# Substitutions in a minibinder against a bacterial polyketide cyclase

The target is a bacterial polyketide cyclase.

Target sequence: MKNASEYLAHLKSLIILDPQVSHWTVVREEAQGDGGLFRYRLALQDGGLLEMVERFRVVAGEVQVGMYAFHWQDANGALVRRWDNAAHHPEISTYPHHVHEGAEDHVLPHEPVSAERILALVARGA

Starting minibinder sequence: MVDLSKLSDEDLEKHYYKLLADLERHNESGGKSLSAATHRLTQAELRALRKQHYANYARKARQ

Computed backbone of the complex, before any changes:
Amino acid sequence: MKNASEYLAHLKSLIILDPQVSHWTVVREEAQGDGGLFRYRLALQDGGLLEMVERFRVVAGEVQVGMYAFHWQDANGALVRRWDNAAHHPEISTYPHHVHEGAEDHVLPHEPVSAERILALVARGA
Amino acid sequence: MVDLSKLSDEDLEKHYYKLLADLERHNESGGKSLSAATHRLTQAELRALRKQHYANYARKARQ
Repeated sequence: MKNASEYLAHLKSLIILDPQVSHWTVVREEAQGDGGLFRYRLALQDGGLLEMVERFRVVAGEVQVGMYAFHWQDANGALVRRWDNAAHHPEISTYPHHVHEGAEDHVLPHEPVSAERILALVARGA
Repeated sequence: MVDLSKLSDEDLEKHYYKLLADLERHNESGGKSLSAATHRLTQAELRALRKQHYANYARKARQ
């Protein structure tokens, strides 16, 4: 990746080509040089919703993901999973990275994620 | 269908961003800016462009 704008274009191409996505919305998109932030809201073919928030920097051609929050809900609006790295769960072995599964207070360890990885994880769970 | 292997890196990038912009406008219009047939062809071409773009990038990284 050369810069923040190229990373955003890469992510948009993944969303646009992803068959699980029926429609999507740019809620927020910012890019300045090598840093950026986005908030994309994806309507899924099964009626679910995936909202992706990520702050990132491109350093030496590599994307470094900072703060993230990926919220996935089903067609009834119930939480399926939310991946985030907010520093609220110091007891988790992967701190600050964690996943809420089925309920906000059901917190589990999870590897760091980015938007590209989340698209794959959600497709697998569908 | 353009022969993607004959495009320069600059021309591949321009074509990639053009197709991406067309598909973004299609999404923003509620699926109305492109016919169904054109939409499918444009997605297929974008998919091919991404594959060629990353193949060329990987080759340059090895040099």

All structures and changes in binding described here are computed predictions, not laboratory measurements.

## Along the binder's second helix

The first variant carries Gln43Lys, in the binder's second helix, and is predicted to improve binding over the starting design. Gln43 rests against target Leu17 and forms a hydrogen bond with the backbone of target Ile16. Lysine keeps the contact with Leu17, which suits the long hydrocarbon portion of its side chain, but gives up the hydrogen bond. The contacts therefore do not explain the gain. This variant becomes the reference, meaning the best design so far, on which the next variant is built and against which it is judged.

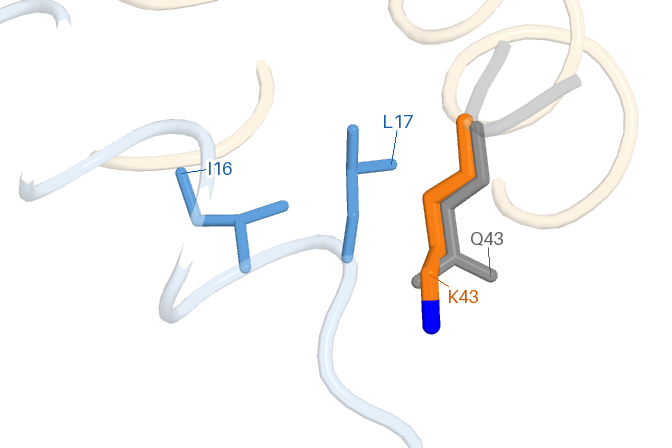
Gln43Lys beside target Ile16 and Leu17, with the old side chain in gray, the new one in orange and target residues in blue. Each close-up shows one of several predicted models, with close polar atoms joined by dashes; the text goes by what most predictions agree on, which may be fewer bonds.

Leu41Arg and Tyr57Met, both in the second helix, together bring a predicted gain. Position 41 has no lasting contact with the target as either leucine or arginine. Tyr57 only grazes target Met1, and the methionine replacing it finds no stable partner. Arginine may suit a water-facing position better than leucine does, but neither substitution is tested alone. Both pass into the reference.

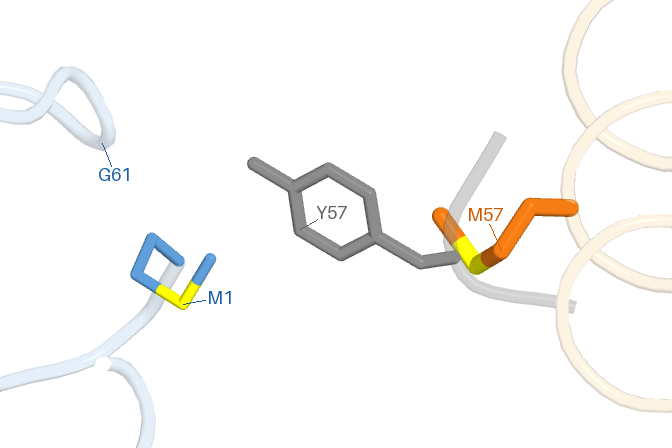
Tyr57Met, shown with target Met1 and Gly61.

## Side chains facing target Ser13, Trp24 and His10

The next variant combines Tyr16Phe in the first helix with Met57Val in the second, and the calculation strongly favors it. Tyr16 lies against target Ser13 and hydrogen bonds to that residue and to the backbone of target Ala9. Phenylalanine, the same ring without the hydroxyl, gives up those bonds and settles against Ala9 and Ser13. Val57 makes no persistent contact at this stage, while binder Tyr54 recovers a hydrogen bond to target His10 that the starting design also has.

A buried hydroxyl must make up for the water it sheds, so a plain ring may fit this patch of small side chains at a lower cost. That is only an inference, since the valine may also contribute. The reference now includes Phe16 and Val57.

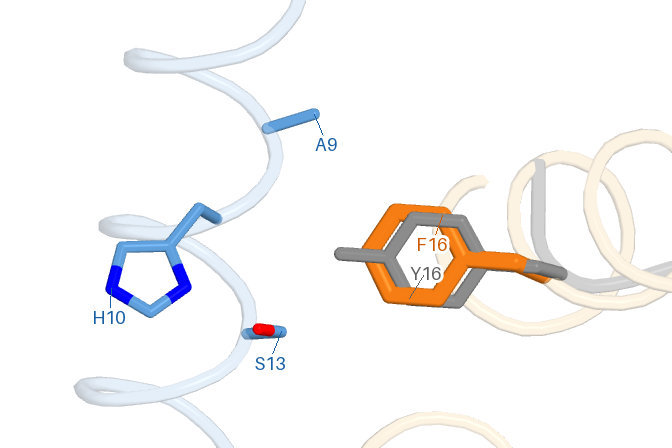
Tyr16Phe next to target Ala9, His10 and Ser13.

Asn27Val, late in the first helix, is expected to reduce affinity. The asparagine hydrogen bonds to target His23 and to the backbone of target Trp24, both in a strand, and also leans on Trp24. Valine still touches the tryptophan, but its side chain can neither donate nor accept a hydrogen bond. The missing polar contacts are a likely cause, and valine's branching close to the backbone also tends to sit poorly in a helix. Asn27 stays.

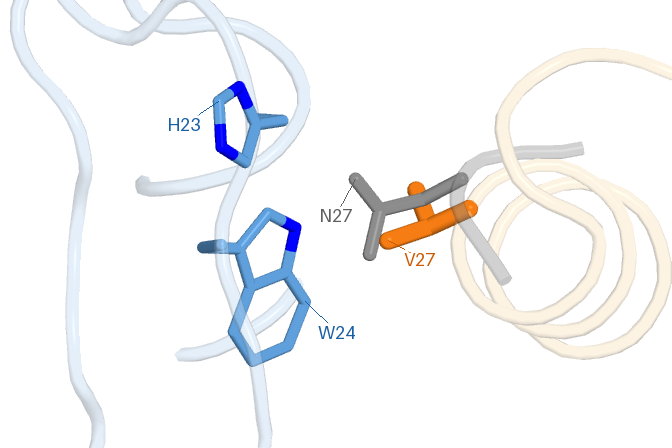
Asn27Val alongside target His23 and Trp24.

For Tyr54Phe, in the second helix, the predicted effect is negative. Tyr54 both presses against target His10 and hydrogen bonds to it, whereas Phe54 has no sustained contact with the target in this variant. With these neighbors, the hydroxyl appears to help hold the ring at the interface. The same chemical change is part of a large predicted gain at position 16, so the worth of a hydroxyl has to be judged in its setting. The reference is unchanged.

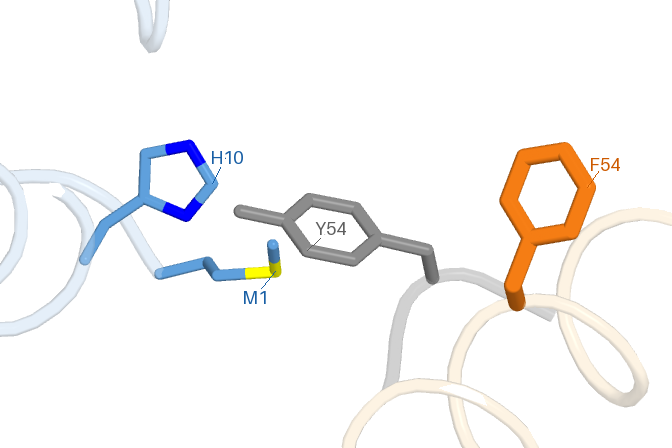
Tyr54Phe, drawn with target Met1 and His10.

## The middle of the interface and the binder's N-terminus

Leu20Tyr and Asn27Gln in the first helix, joined by Arg50Lys in the second, produce a large predicted loss. In the reference, Leu20 nestles among target Ala9, Lys12 and Ser13, and Asn27 bonds to the target strand. Arg50 hydrogen bonds to target His10 and Ser13 while touching target Leu14. The variant cannot be placed reliably on the target, so its contacts are unknown. Tyrosine may be too bulky for the leucine's space, glutamine may overreach, and lysine offers fewer bonding geometries than arginine, but these possibilities cannot be separated. None of the substitutions is kept.

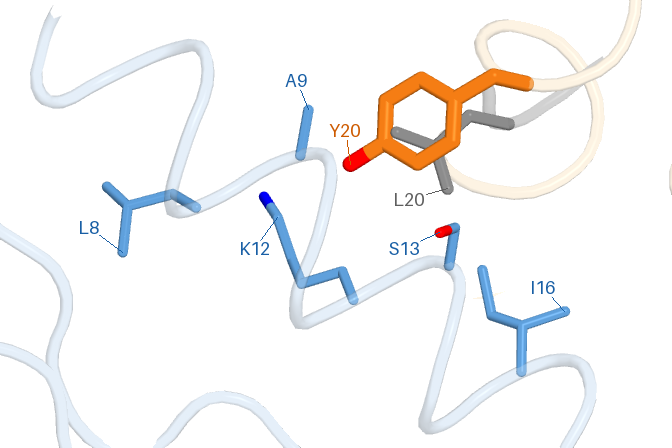
Leu20Tyr among target Leu8, Ala9, Lys12, Ser13 and Ile16.

Met1Gln, in the binder's N-terminal loop, and Leu12Ile, in its first helix, leave predicted binding about the same. Neither position engages the target before or after. Some contacts shift elsewhere: binder Arg50 settles onto target Ser13, binder His53 bonds to target Glu6, and binder Tyr54 gains contact with target Met1 while losing its hydrogen bond to target His10. Modelled contacts can evidently rearrange without a net benefit, and the reference stands.

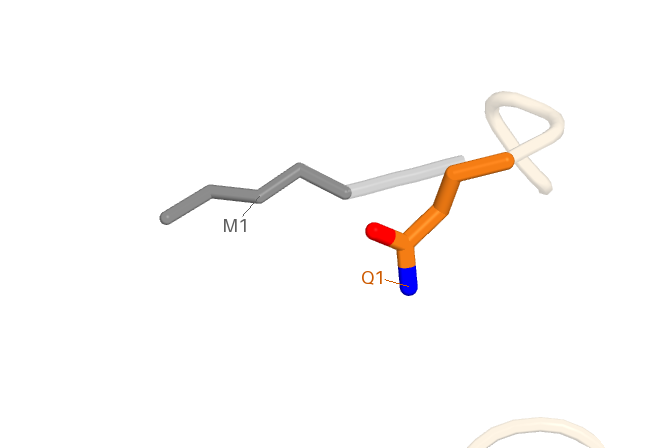
Met1Gln, with the old binder superimposed on the new pose and no target residue near enough to draw.

## Across from target His10 through Leu17

Pairing Leu46Phe with Tyr54Phe in the second helix has a roughly neutral predicted effect. Leu46 contacts target Ser13 and Leu17, and the larger phenylalanine also reaches target Ile16. This time Phe54 lies against target Met1 and His10. Binder Lys43 gains a hydrogen bond to the Ile16 backbone and binder Arg50 closes on Ser13, but binder Leu20 loses touch with target Lys12 and Ser13. Since Tyr54Phe alone is disfavored, Phe46 seems to compensate for it, though not enough for the pair to be adopted.

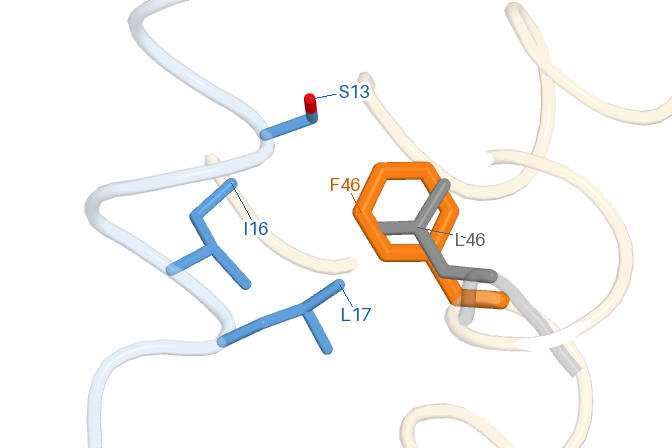
Leu46Phe facing target Ser13, Ile16 and Leu17.

Lys43Glu with Arg50Asp, a pair of charge reversals in the second helix, is strongly disfavored by the calculation. The reference has Lys43 against target Leu17, and Arg50 engaging target His10, Ser13 and Leu14. No trustworthy bound arrangement emerges for the variant. Carboxylates are costly to bury beside leucines, and aspartate has much less reach than arginine, so either substitution could be responsible. Both are dropped.

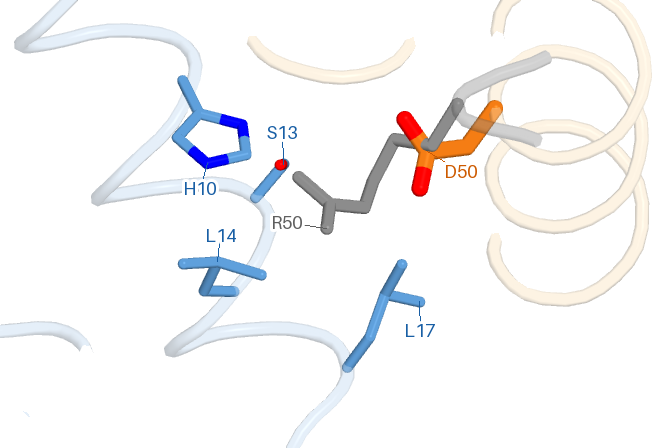
Arg50Asp with target His10, Ser13, Leu14 and Leu17.

Arg47Leu and Arg50Phe, about a helical turn apart, are together predicted to impair binding. Leu47 preserves the arginine's contact with target Leu17. Phe50 covers target His10, Ser13 and Leu14 but cannot reproduce the hydrogen bonds of Arg50, and binder Leu20 slips off Ser13. A rigid ring at position 50 may disturb the neighboring packing, although a cost from Leu47 cannot be excluded. The reference keeps both arginines.

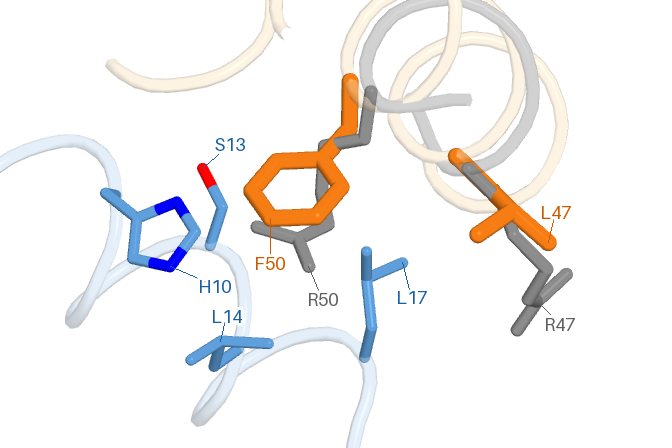
Arg50Phe and Arg47Leu opposite target His10, Ser13, Leu14 and Leu17.

## Near target Lys12 and Ile16

With Glu24Val, in the first helix, expected affinity is essentially unchanged. Glu24 lies along target Lys12 and forms a salt bridge with it. Valine loses both interactions and only brushes target Ile16 and Trp24, while binder Lys43 picks up contact with Ile16. Salt bridges open to water often contribute little because the separate charges are already well solvated, which may be the case here. The variant offers no advantage, so Glu24 remains.

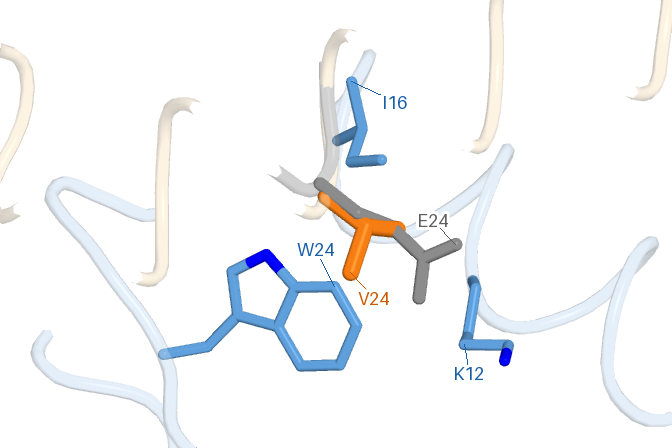
Glu24Val near target Lys12, Ile16 and Trp24.

Leu23Asp in the first helix, combined with Arg47Gln in the second, is expected to reduce affinity sharply. In the reference, Leu23 and Arg47 cover the adjacent hydrophobic target residues Ile16 and Leu17, respectively. The variant's modelled position is too uncertain to show what replaces those contacts. A short, charged aspartate is a poor partner for isoleucine and is a plausible cause, but its effect is not isolated from that of Gln47. Neither is carried forward.

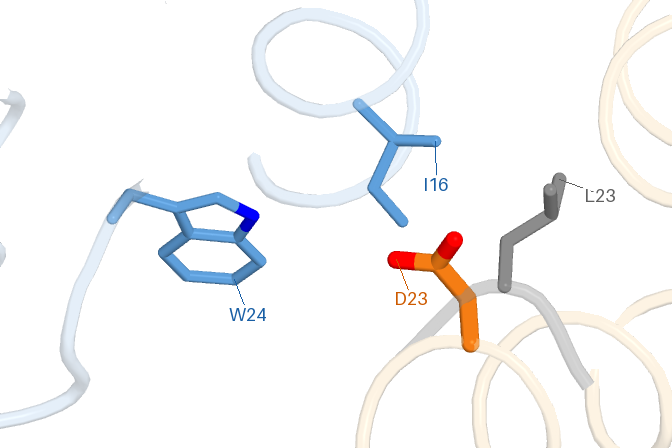
Leu23Asp, shown with target Ile16 and Trp24.

## Around binder position 50

Arg50Glu, made alone in the second helix, gives a predicted loss. Glutamate still hydrogen bonds to target His10 and Ser13, but the contact with target Leu14 disappears and the charge is reversed. Keeping the same bonding partners is thus not enough. One reading is that this site accommodates a carboxylate poorly, which also fits the variant containing Asp50. The reference does not change.

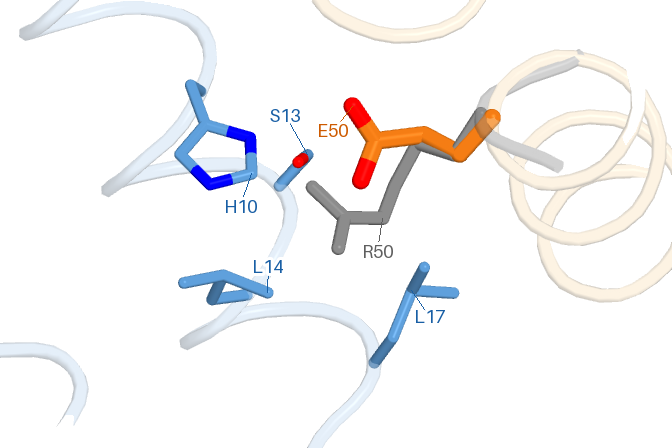
Arg50Glu beside target His10, Ser13, Leu14 and Leu17.

When Arg50Ala is paired with Gln52Glu in the same helix, the predicted effect is negative. Alanine's methyl group scarcely reaches target Ser13, so the arginine's hydrogen bonds and its contact with target Leu14 are gone. Binder Tyr54 also loses its bond to target His10. Position 52 has no regular target partner in either form. The loss may reflect a disrupted polar network around His10, or some effect of the added negative charge. The pair is set aside.

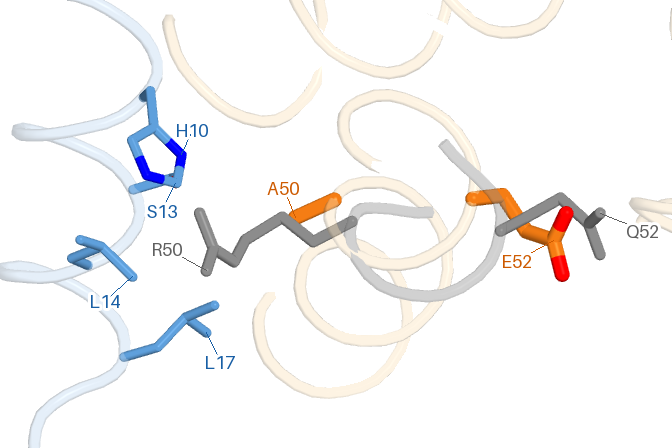
Arg50Ala and Gln52Glu, with target His10, Ser13, Leu14 and Leu17.

Leu49Ala, Arg50Ala and Tyr54Phe, all in the second helix, are together predicted to improve binding. Position 49 makes no consistent target contact before or after, and Ala50 again only skims target Ser13. Phe54 lacks the tyrosine's hydrogen bond but now sits against target Met1, Glu6 and His10. In addition, binder Leu46 reaches target Ile16, and binder His53 hydrogen bonds to Glu6.

Both Arg50Ala and Tyr54Phe appear in disfavored variants, so context matters. Perhaps a small residue at position 50 lets the helix settle in a way that suits a ring with no hydroxyl to satisfy. Alanine at position 49 may also help, and no single substitution can be credited. All three enter the reference.

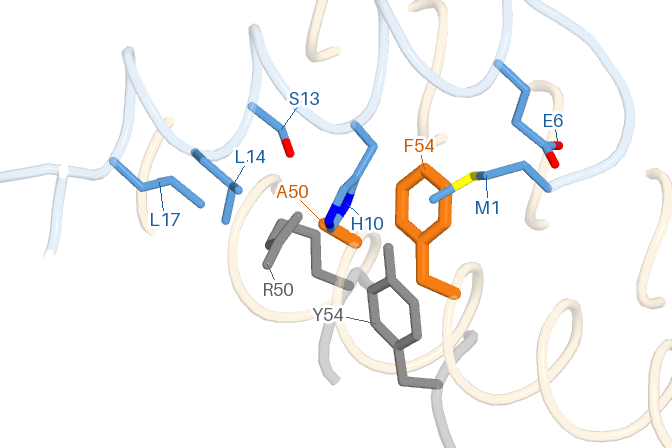
Tyr54Phe and Arg50Ala with target Met1, Glu6, His10, Ser13, Leu14 and Leu17.

## Contacts with target Ala9, Trp24 and Leu17

A variant with Tyr17Met and Asn27Trp in the first helix and Arg47Ile in the second is heavily disfavored by the calculation. In the reference, Tyr17 rests on target Ala9, Asn27 touches target Trp24 and bonds to its backbone, and Arg47 lies along target Leu17. The variant yields no dependable model of the complex. Tryptophan is much larger than asparagine and is unlikely to reproduce its backbone bond, but the other substitutions may share the blame. The reference is retained.

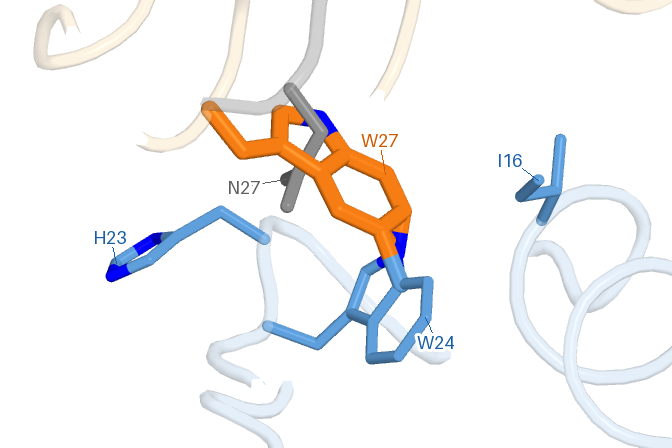
Asn27Trp next to target Ile16, His23 and Trp24.

## The interface as a whole

The best design overall carries Tyr16Phe, Leu41Arg, Gln43Lys, Leu49Ala, Arg50Ala, Tyr54Phe and Tyr57Val relative to the start. It is predicted to bind far better than the starting design, and its interface is modelled with confidence.

Final minibinder sequence: MVDLSKLSDEDLEKHFYKLLADLERHNESGGKSLSAATHRRTKAELRAAAKQHFANVARKARQ

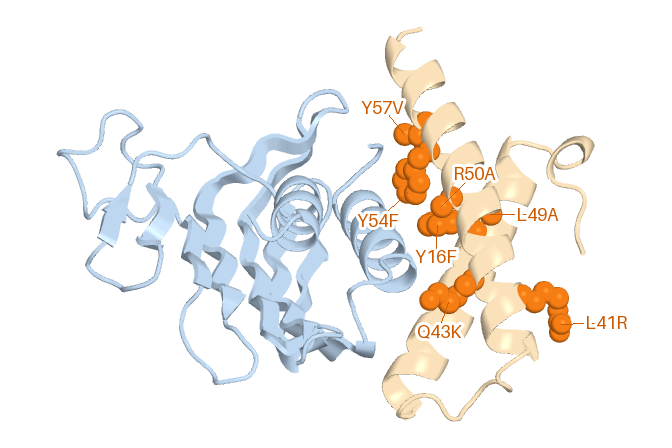
The whole final complex, with the target in pale blue, the binder in pale orange and side chains that differ from the start as orange spheres.

The predictions favor a binder that covers the target's helical surface from Ala9 to Leu17 with mostly nonpolar groups. Binder Phe16, Tyr17 and Leu20 gather around target Ala9, with Phe16 and Leu20 also meeting target Ser13. Binder Leu23 and Leu46 cover target Ile16, and Leu46 joins the long side chains of binder Lys43 and Arg47 over target Leu17. Binder Phe54 and Val57 extend the interface to target Met1 and Glu6, although Phe54 is part of a predicted gain only alongside alanines at positions 49 and 50.

Among the polar contacts, the best supported is the small amide of binder Asn27 bonding to the backbone of target Trp24. Binder Glu13 pairs with target Lys2 and binder His53 with target Glu6, but neither is tested by substitution. The salt bridge from binder Glu24 to target Lys12 appears dispensable.

The predictions argue against valine at binder position 27 and an acidic residue at position 50. Less certainly, because the evidence comes from combined substitutions, they also disfavor acidic residues at positions 23 and 43, larger side chains at 20 and 27, an aromatic ring at 50, and replacing Arg47. Positions 49, 50 and 54 are best chosen as a group, since a substitution predicted to impair binding alone can belong to a favored combination.